Nanobody edits against an Asgard LpdD-like protein

The target is an LpdD-like chaperone-like domain-containing protein from the Asgard group, possibly just one domain of it. Every structure and binding outcome here is computed rather than measured.

Target sequence: MILEKKAGRHIIYLDTKEIGEDLLVTIYGGDEHHIGGVATAYPTESHYRDATTISVSTITLPGHKDYIVANSAAEKICKALEVPTIVTVGIHYDNASRKEIEEIISVVDALVEEAIARYQKAE

Starting nanobody: QVQLVESGGGLVQPGGSLRLSCAASGFTFSRYLMNWYRQVPGQGLEWVTSITRSGATYYADSVKGRFTVSRDNPKSTVSLQMNSLKPEDTGVYYCMAQKSFLSKDQHWGQGTQVTVSS

Predicted complex (target, then binder):
Amino acid sequence: MILEKKAGRHIIYLDTKEIGEDLLVTIYGGDEHHIGGVATAYPTESHYRDATTISVSTITLPGHKDYIVANSAAEKICKALEVPTIVTVGIHYDNASRKEIEEIISVVDALVEEAIARYQKAE
Amino acid sequence: QVQLVESGGGLVQPGGSLRLSCAASGFTFSRYLMNWYRQVPGQGLEWVTSITRSGATYYADSVKGRFTVSRDNPKSTVSLQMNSLKPEDTGVYYCMAQKSFLSKDQHWGQGTQVTVSS
């Protein structure tokens, strides 16, 4: 599925692809499209009954900080949907202000919550 | 054989309460996400609530605060406590088991009728 939401002067996109029962999520937008961060989240069974543990692995591309957003999104999606999840993030705004960065984070969180809700309500 | 059997439906006055139960067999219950759906007359299936393998719960806006889903893994049952029932809650309630929210392999019960009427 593809979701989008405006964050200041650009549109942020969240695209999901189901690979069997695994989820690939790509989040991108801004002046240039790229991949700056990749995170994987994996539900693991604990020796405690009914406990689900999230293991997160991150690959940081040189010169990019998108991995922070990738980590947060991967953990949240995997925890809520309980499926292996890979998130790639590539968001770049030229000369981004602190206020714009905060709006981007808020918009990404909203897109992630909407994606989770759509999967939970699916027939 | 995978089997889901709902029970506890019936006729109740508006404002009343019912507790539904779904007994499961033929699979490892603790490894499944459990759902409640309802079919309202003249409408399609409506998602009501889910309870995950880890016990996290999710509710449709129309039932939030009134309905409570729970599971008992040792007894292989999922339950739905329905309070403050309204006529619009009338329908056939189905439980459904799936391995994840992404799974298309879904196991359905036969349903139990809930009627909310004066």

Residues are numbered sequentially along each chain, with no antibody scheme. The nanobody's CDR2 gathers around target Glu82: Thr52, Arg53 and Ser54 hydrogen-bond to it, and Arg53 adds a salt bridge. Nearby, binder Tyr58 rests on target Gln120 and framework Trp47 on target Lys121. In CDR3, Phe101 lies against target Leu81 and Gln120, Leu102 against target Glu18, Glu21, Leu23, Val83 and Tyr119, and Ser103 hydrogen-bonds to target Glu21. Each variant is compared with the parent sequence, the best design so far.

Problem: Is Leu102→Phe in CDR3 predicted to improve binding, or to be a liability?

Solution: It is predicted to improve binding. The ring keeps all of leucine's contacts and also reaches target Asp22, perhaps covering this partly nonpolar patch more fully. Elsewhere, binder Ser54 and Tyr58 gain hydrogen bonds, though Arg53 loses its salt bridge. This variant becomes the parent sequence.

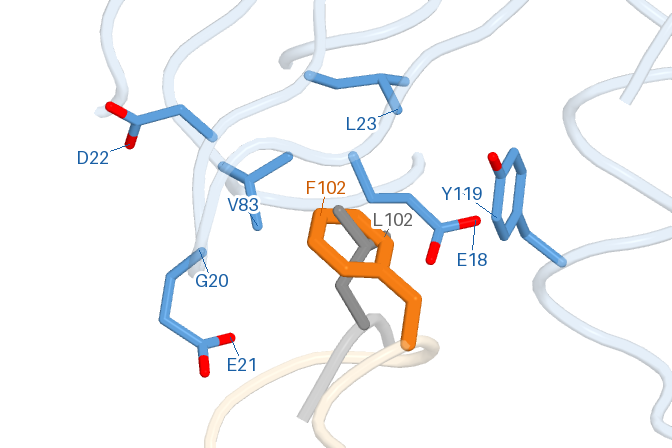
Leu102→Phe near target Glu21, Leu23, Val83 and Tyr119, with the old side chain gray, the new one orange and target residues blue. These views use one predicted model apiece and draw its polar contacts as dashes; the text follows the consensus of the predictions, so the two can differ.

Problem: For predicted binding, is the CDR3 Phe101→Glu variant an upgrade or a downgrade?

Solution: A large downgrade. Phenylalanine lies against target Leu81, Tyr119 and Gln120, whereas the variant finds no reliable binding position. A carboxylate is probably costly to bury on this largely hydrophobic surface. Phe101 stays.

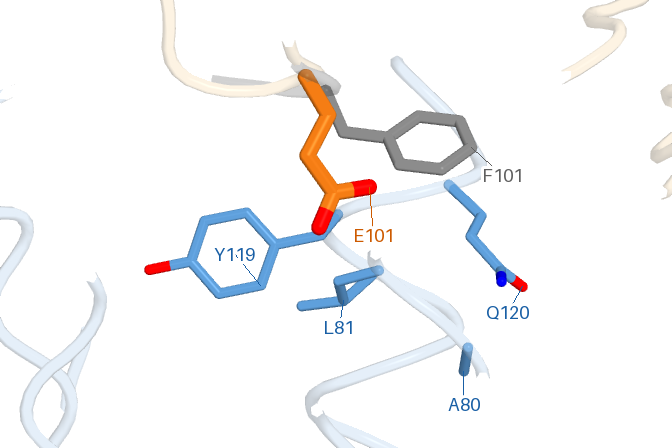
Phe101→Glu, overlaid on the parent's pose, near target Leu81, Tyr119 and Gln120.

Problem: Classify the predicted effect of Ser54→Ala in CDR2 as affinity-enhancing, affinity-reducing or neutral.

Solution: Affinity-enhancing, by prediction. Alanine gives up serine's side-chain hydrogen bond to target Glu82, keeps the backbone one and settles against the target's Thr52. The nanobody shifts, bringing CDR1 Ser30 into a hydrogen bond with target Asp50 and Arg31 into a salt bridge with target Glu45. These gains apparently outweigh the contacts lost, and the edit is kept.

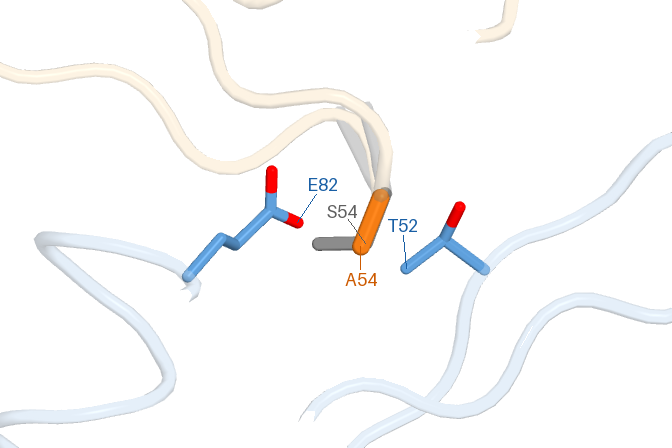
Ser54→Ala beside target Thr52 and Glu82, with the old binder overlaid on the new pose.

Problem: Should Phe101→Pro be expected to improve binding, or to be a liability?

Solution: It is a severe predicted liability. Phenylalanine now touches target Leu81, Tyr119, Gln120 and Glu123, and proline retains only Tyr119. Binder Ser30 also loses its bond to target Asp50. With these neighbors in the loop, the small ring seems unable to replace the lost packing. The edit is dropped.

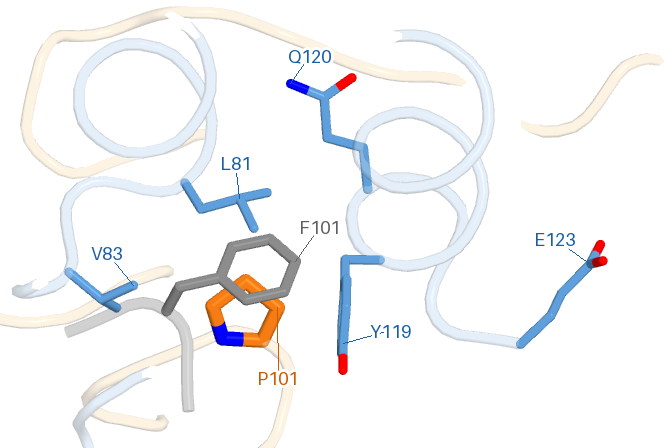
Phe101→Pro near target Leu81, Tyr119, Gln120 and Glu123.

Problem: Is the Phe101→Tyr variant a predicted upgrade or downgrade?

Solution: A downgrade. Tyrosine still meets target Leu81 and Gln120 but leaves Tyr119 and Glu123, and binder Tyr37 and Gln98 lose their hydrogen bonds to target Glu123. The added hydroxyl finds no bonding partner on the target and may displace the ring. The parent sequence stands.

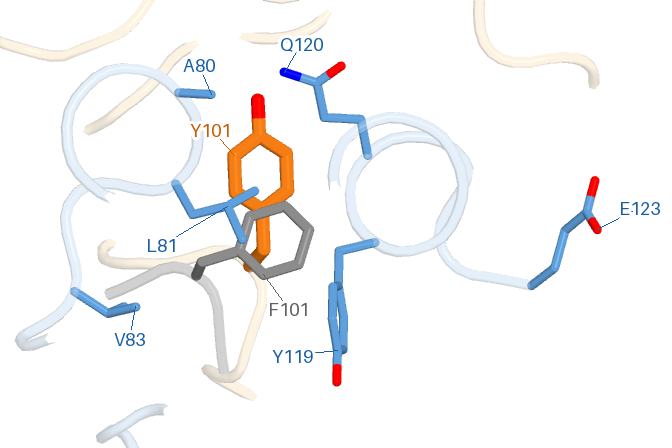
Phe101→Tyr among target Leu81, Val83, Tyr119 and Gln120.

Problem: Classify the modelled affinity of the CDR3 variant with Ser100→Asn, Phe101→Pro and Phe102→Leu as enhanced, reduced or unchanged.

Solution: Enhanced, in the model. Serine only grazes target Glu21 and Val83, while asparagine's longer amide hydrogen-bonds to the first and rests on the second. Pro101 touches target Leu81 and Tyr119, and Leu102 touches target Glu18, Glu21 and Tyr119, both covering less than the phenylalanines they replace. Proline fares badly alone, so its effect seems to depend on its neighbors, but no single edit can be credited. All three carry forward.

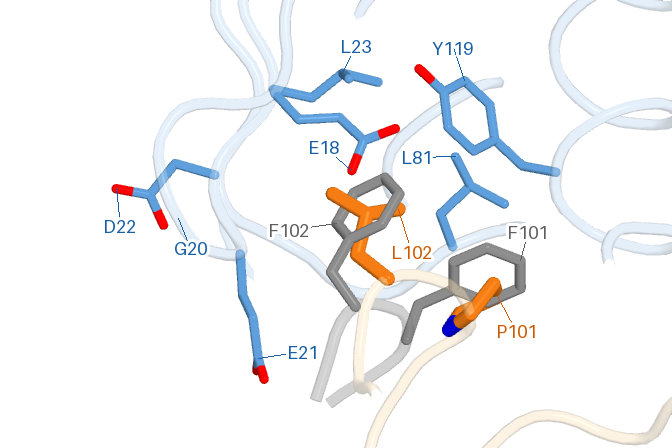
Phe101→Pro and Phe102→Leu near target Glu18, Glu21, Leu81 and Tyr119.

Problem: Together, are Ser30→Trp in CDR1, Arg53→Tyr in CDR2 and Leu102→Thr in CDR3 predicted to help binding or to be a liability?

Solution: They are a major predicted liability. No dependable complex forms. The edits remove serine's hydrogen bond to target Asp50, arginine's charge pairing with target Glu82 and leucine's nonpolar bulk beside target Tyr119. Any of these could contribute, and none of the edits is kept.

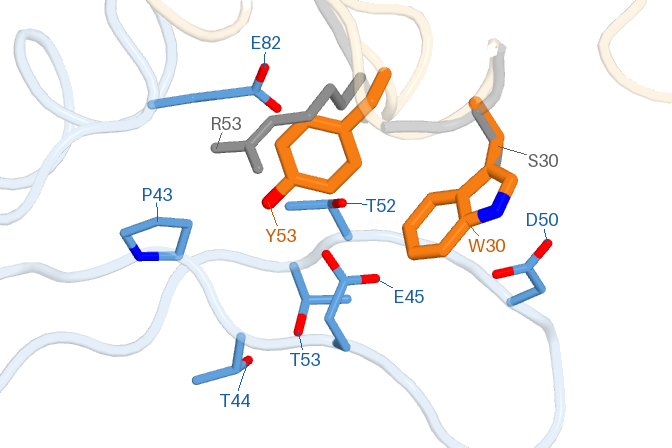
Ser30→Trp and Arg53→Tyr, overlaid on the parent's pose, near target Glu45, Asp50 and Glu82.

Problem: For computed binding, is the CDR2 Ala56→Leu variant an upgrade or a downgrade?

Solution: Neither; a sideways move. Alanine just brushes target Lys79, and leucine rests against it. Contact with a flexible, probably exposed lysine may be worth little. Ala56 remains.

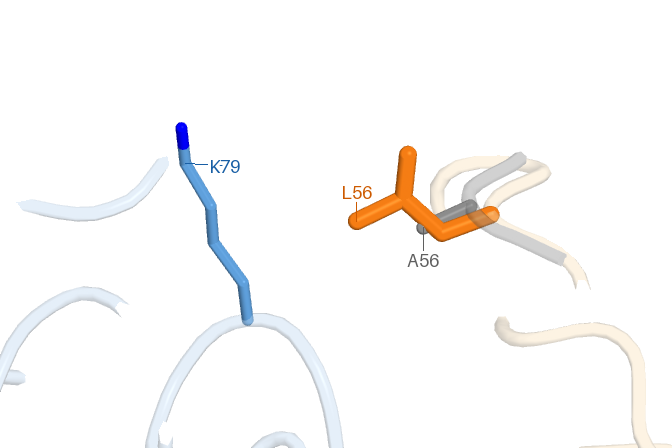
Ala56→Leu beside target Lys79.

Problem: Classify the variant with Thr52→Ser in CDR2 and Asn100→Glu and Pro101→Val in CDR3 by its predicted effect: affinity-enhancing, affinity-reducing or neutral.

Solution: Strongly affinity-reducing, by prediction. The model cannot place this variant with confidence. In the parent sequence, Thr52 rests on target Ala80 and Glu82, Asn100 bonds to target Glu21, and Pro101 meets target Leu81 and Tyr119. Repulsion between the new glutamate and target Glu21 is plausible, but the lost threonine methyl or proline rigidity could also matter. All three are discarded.

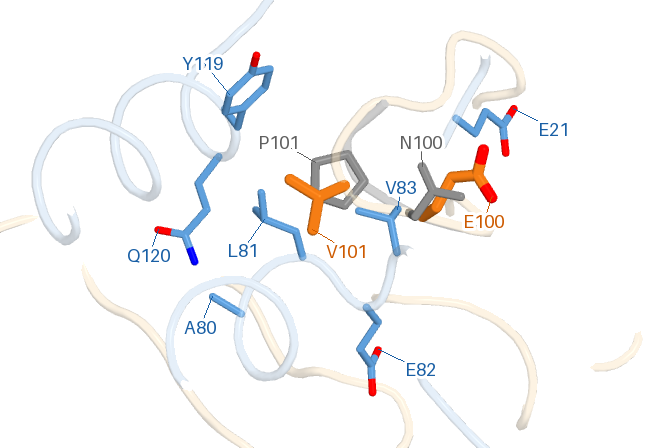
Asn100→Glu and Pro101→Val, overlaid on the parent's pose, near target Glu21, Leu81, Val83 and Tyr119.

Problem: Does Gln98→Arg in CDR3 improve modelled binding, or is it a liability?

Solution: Neither; it is predicted to be neutral. Glutamine has no lasting target contact, while arginine reaches the backbone of target Ala122. A hydrogen bond to the chain's probably mobile end may add little. Gln98 is retained.

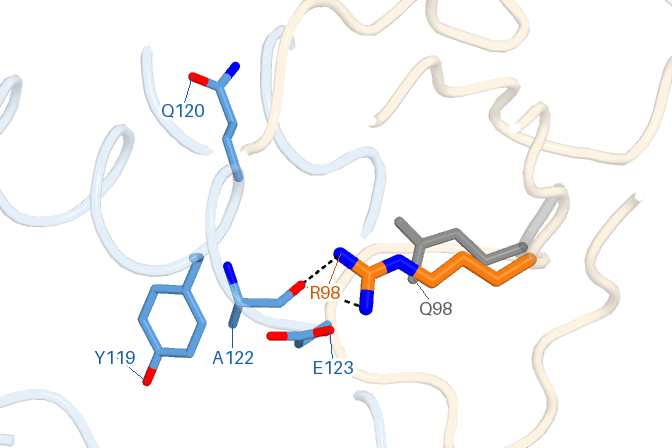
Gln98→Arg near target Ala122 and Glu123.

Problem: Is the variant with Thr57→Leu in CDR2 and Asn100→Thr and Gln106→Lys in CDR3 a predicted upgrade or downgrade?

Solution: A downgrade. Position 57 makes no stable contact either way. Thr100 keeps target Val83 but loses the hydrogen bond to target Glu21, although binder Ser103 gains one. Lys106 packs against target Glu123 and bonds to its backbone, where glutamine hardly reaches. Losing asparagine's amide may be the cost, but the edits are not separated. The parent sequence is unchanged.

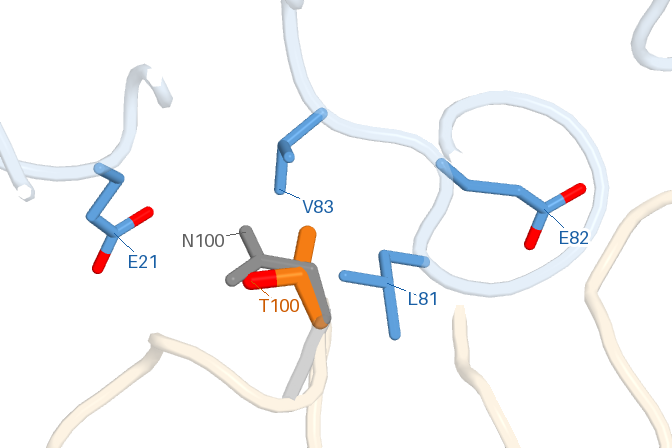
Asn100→Thr near target Glu21 and Val83.

Problem: Classify the predicted effect of Arg53→Tyr alone as affinity-enhancing, affinity-reducing or neutral.

Solution: Sharply affinity-reducing, by prediction. Arginine holds target Glu82 through a salt bridge, packing and hydrogen bonds involving both backbones. Tyrosine still touches and hydrogen-bonds to Glu82 and reaches the backbone of target Lys79, but the nanobody shifts, and its Thr52 and Ala54 lose their Glu82 contacts. A neutral ring appears unable to sustain this network. Arg53 stays.

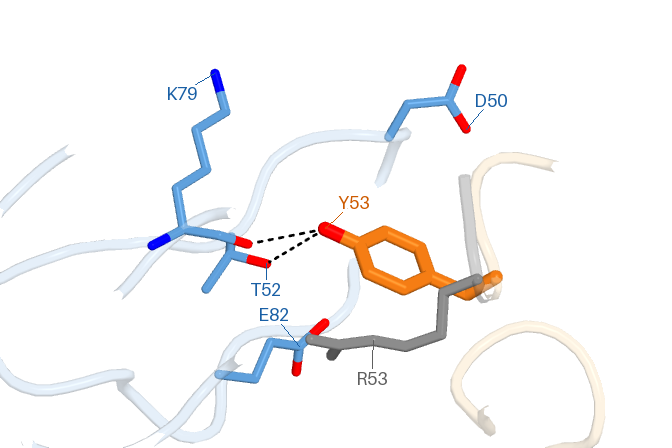
Arg53→Tyr near target Lys79 and Glu82, with the old binder overlaid on the new pose.

Problem: Is Asp105→Glu in CDR3 expected to improve binding, or to be a liability?

Solution: Neither; the prediction is neutral. The charge is the same and neither side chain engages the target consistently, so the extra length probably goes unused. The edit is not adopted.

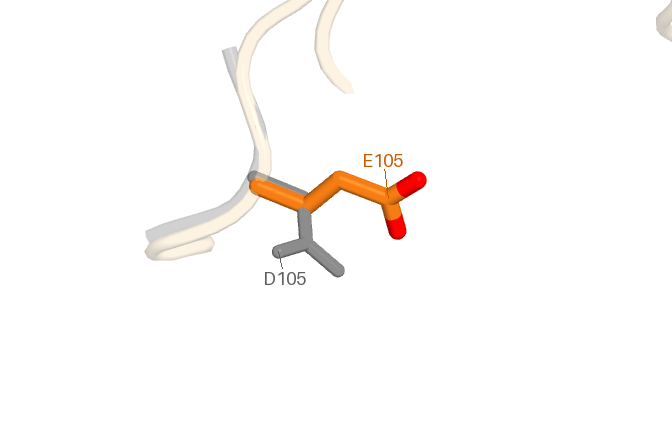
Asp105→Glu, with no target residue close enough to draw.

Problem: For predicted binding, is the CDR1 Leu33→Ala variant an upgrade or a downgrade?

Solution: Neither; a sideways move. Leucine only skims target Ala80 and alanine falls short of it, suggesting there is little to lose here. Leu33 remains.

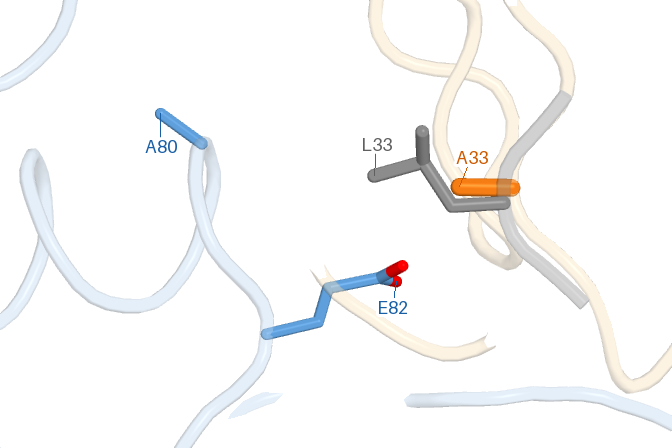
Leu33→Ala near target Ala80 and Glu82.

Problem: Classify the computed affinity of the variant with Tyr58→Ile in CDR2 and Pro101→Ile and Leu102→Phe in CDR3 as enhanced, reduced or unchanged.

Solution: About unchanged, as computed. Ile58 keeps target Gln120 but loses Ala80, Ile101 matches proline's contacts, and Phe102 adds target Leu23 and Val83. Binder Asp61 gains a salt bridge to target Lys121, while binder Thr52 and Arg53 loosen their hold on target Glu82. Gains and losses may cancel, and the parent sequence stands.

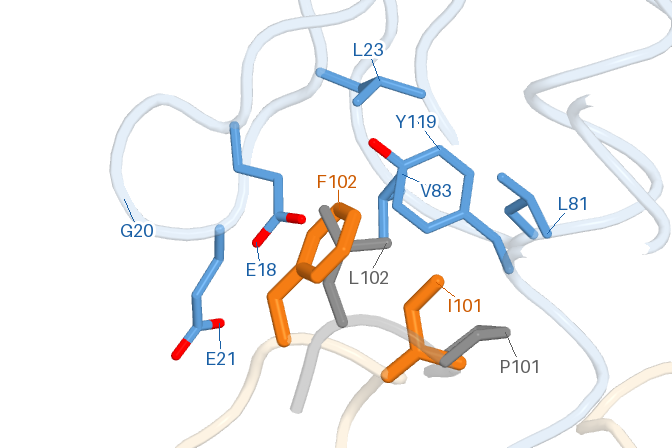
Pro101→Ile and Leu102→Phe near target Leu23, Leu81, Val83 and Tyr119.

Problem: Does Arg53→Leu improve predicted binding, or is it a liability?

Solution: It is a severe predicted liability. Leucine still leans on target Glu82, but the salt bridge and hydrogen bonds vanish, and binder Thr52 and Ala54 again lose their Glu82 contacts. As with tyrosine, packing seems a poor substitute for arginine's charge and bonding pattern. The edit is dropped.

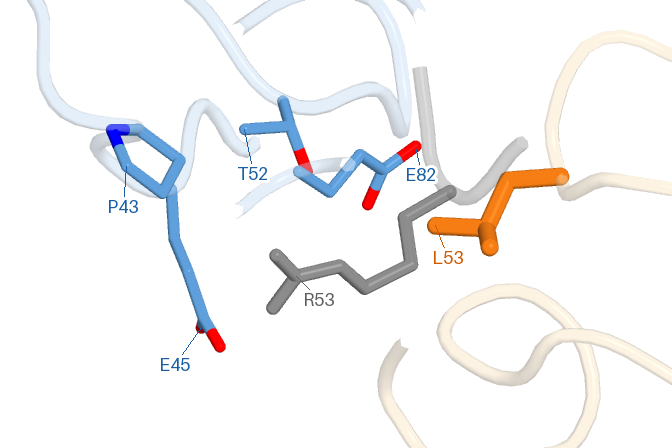
Arg53→Leu near target Glu45, Thr52 and Glu82.

The best design overall carries Ser54→Ala, Ser100→Asn and Phe101→Pro, with position 102 back at leucine. It is predicted to bind far better than the start, and its modelled interface is moderately confident.

Final nanobody: QVQLVESGGGLVQPGGSLRLSCAASGFTFSRYLMNWYRQVPGQGLEWVTSITRAGATYYADSVKGRFTVSRDNPKSTVSLQMNSLKPEDTGVYYCMAQKNPLSKDQHWGQGTQVTVSS

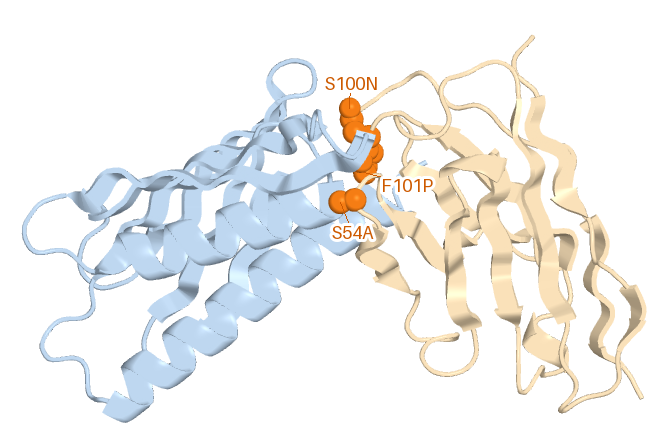
The whole final complex, with the target pale blue, the binder pale orange and side chains that differ from the start as orange spheres.

The predictions favor a binder that grips target Glu82 with CDR2, using Arg53 for charge and hydrogen bonds and a small alanine at 54 against the target's Thr52. In CDR3 they favor nonpolar side chains at 101 and 102 over target Leu81, Tyr119 and their neighbors, with a neutral hydrogen-bond donor at 100 facing target Glu21. Asn100, Pro101 and Leu102 are supported as a set, since proline alone fares poorly. Binder Ser30 against target Asp50, and Tyr37, Trp47 and Tyr58 around target Gln120, complete the interface.

The predictions argue against tyrosine or leucine at binder position 53, glutamate or tyrosine at 101 and, less certainly, an acidic residue at 100. The edits tried at peripheral positions 33, 56, 98 and 105 make little predicted difference, even when they add a contact.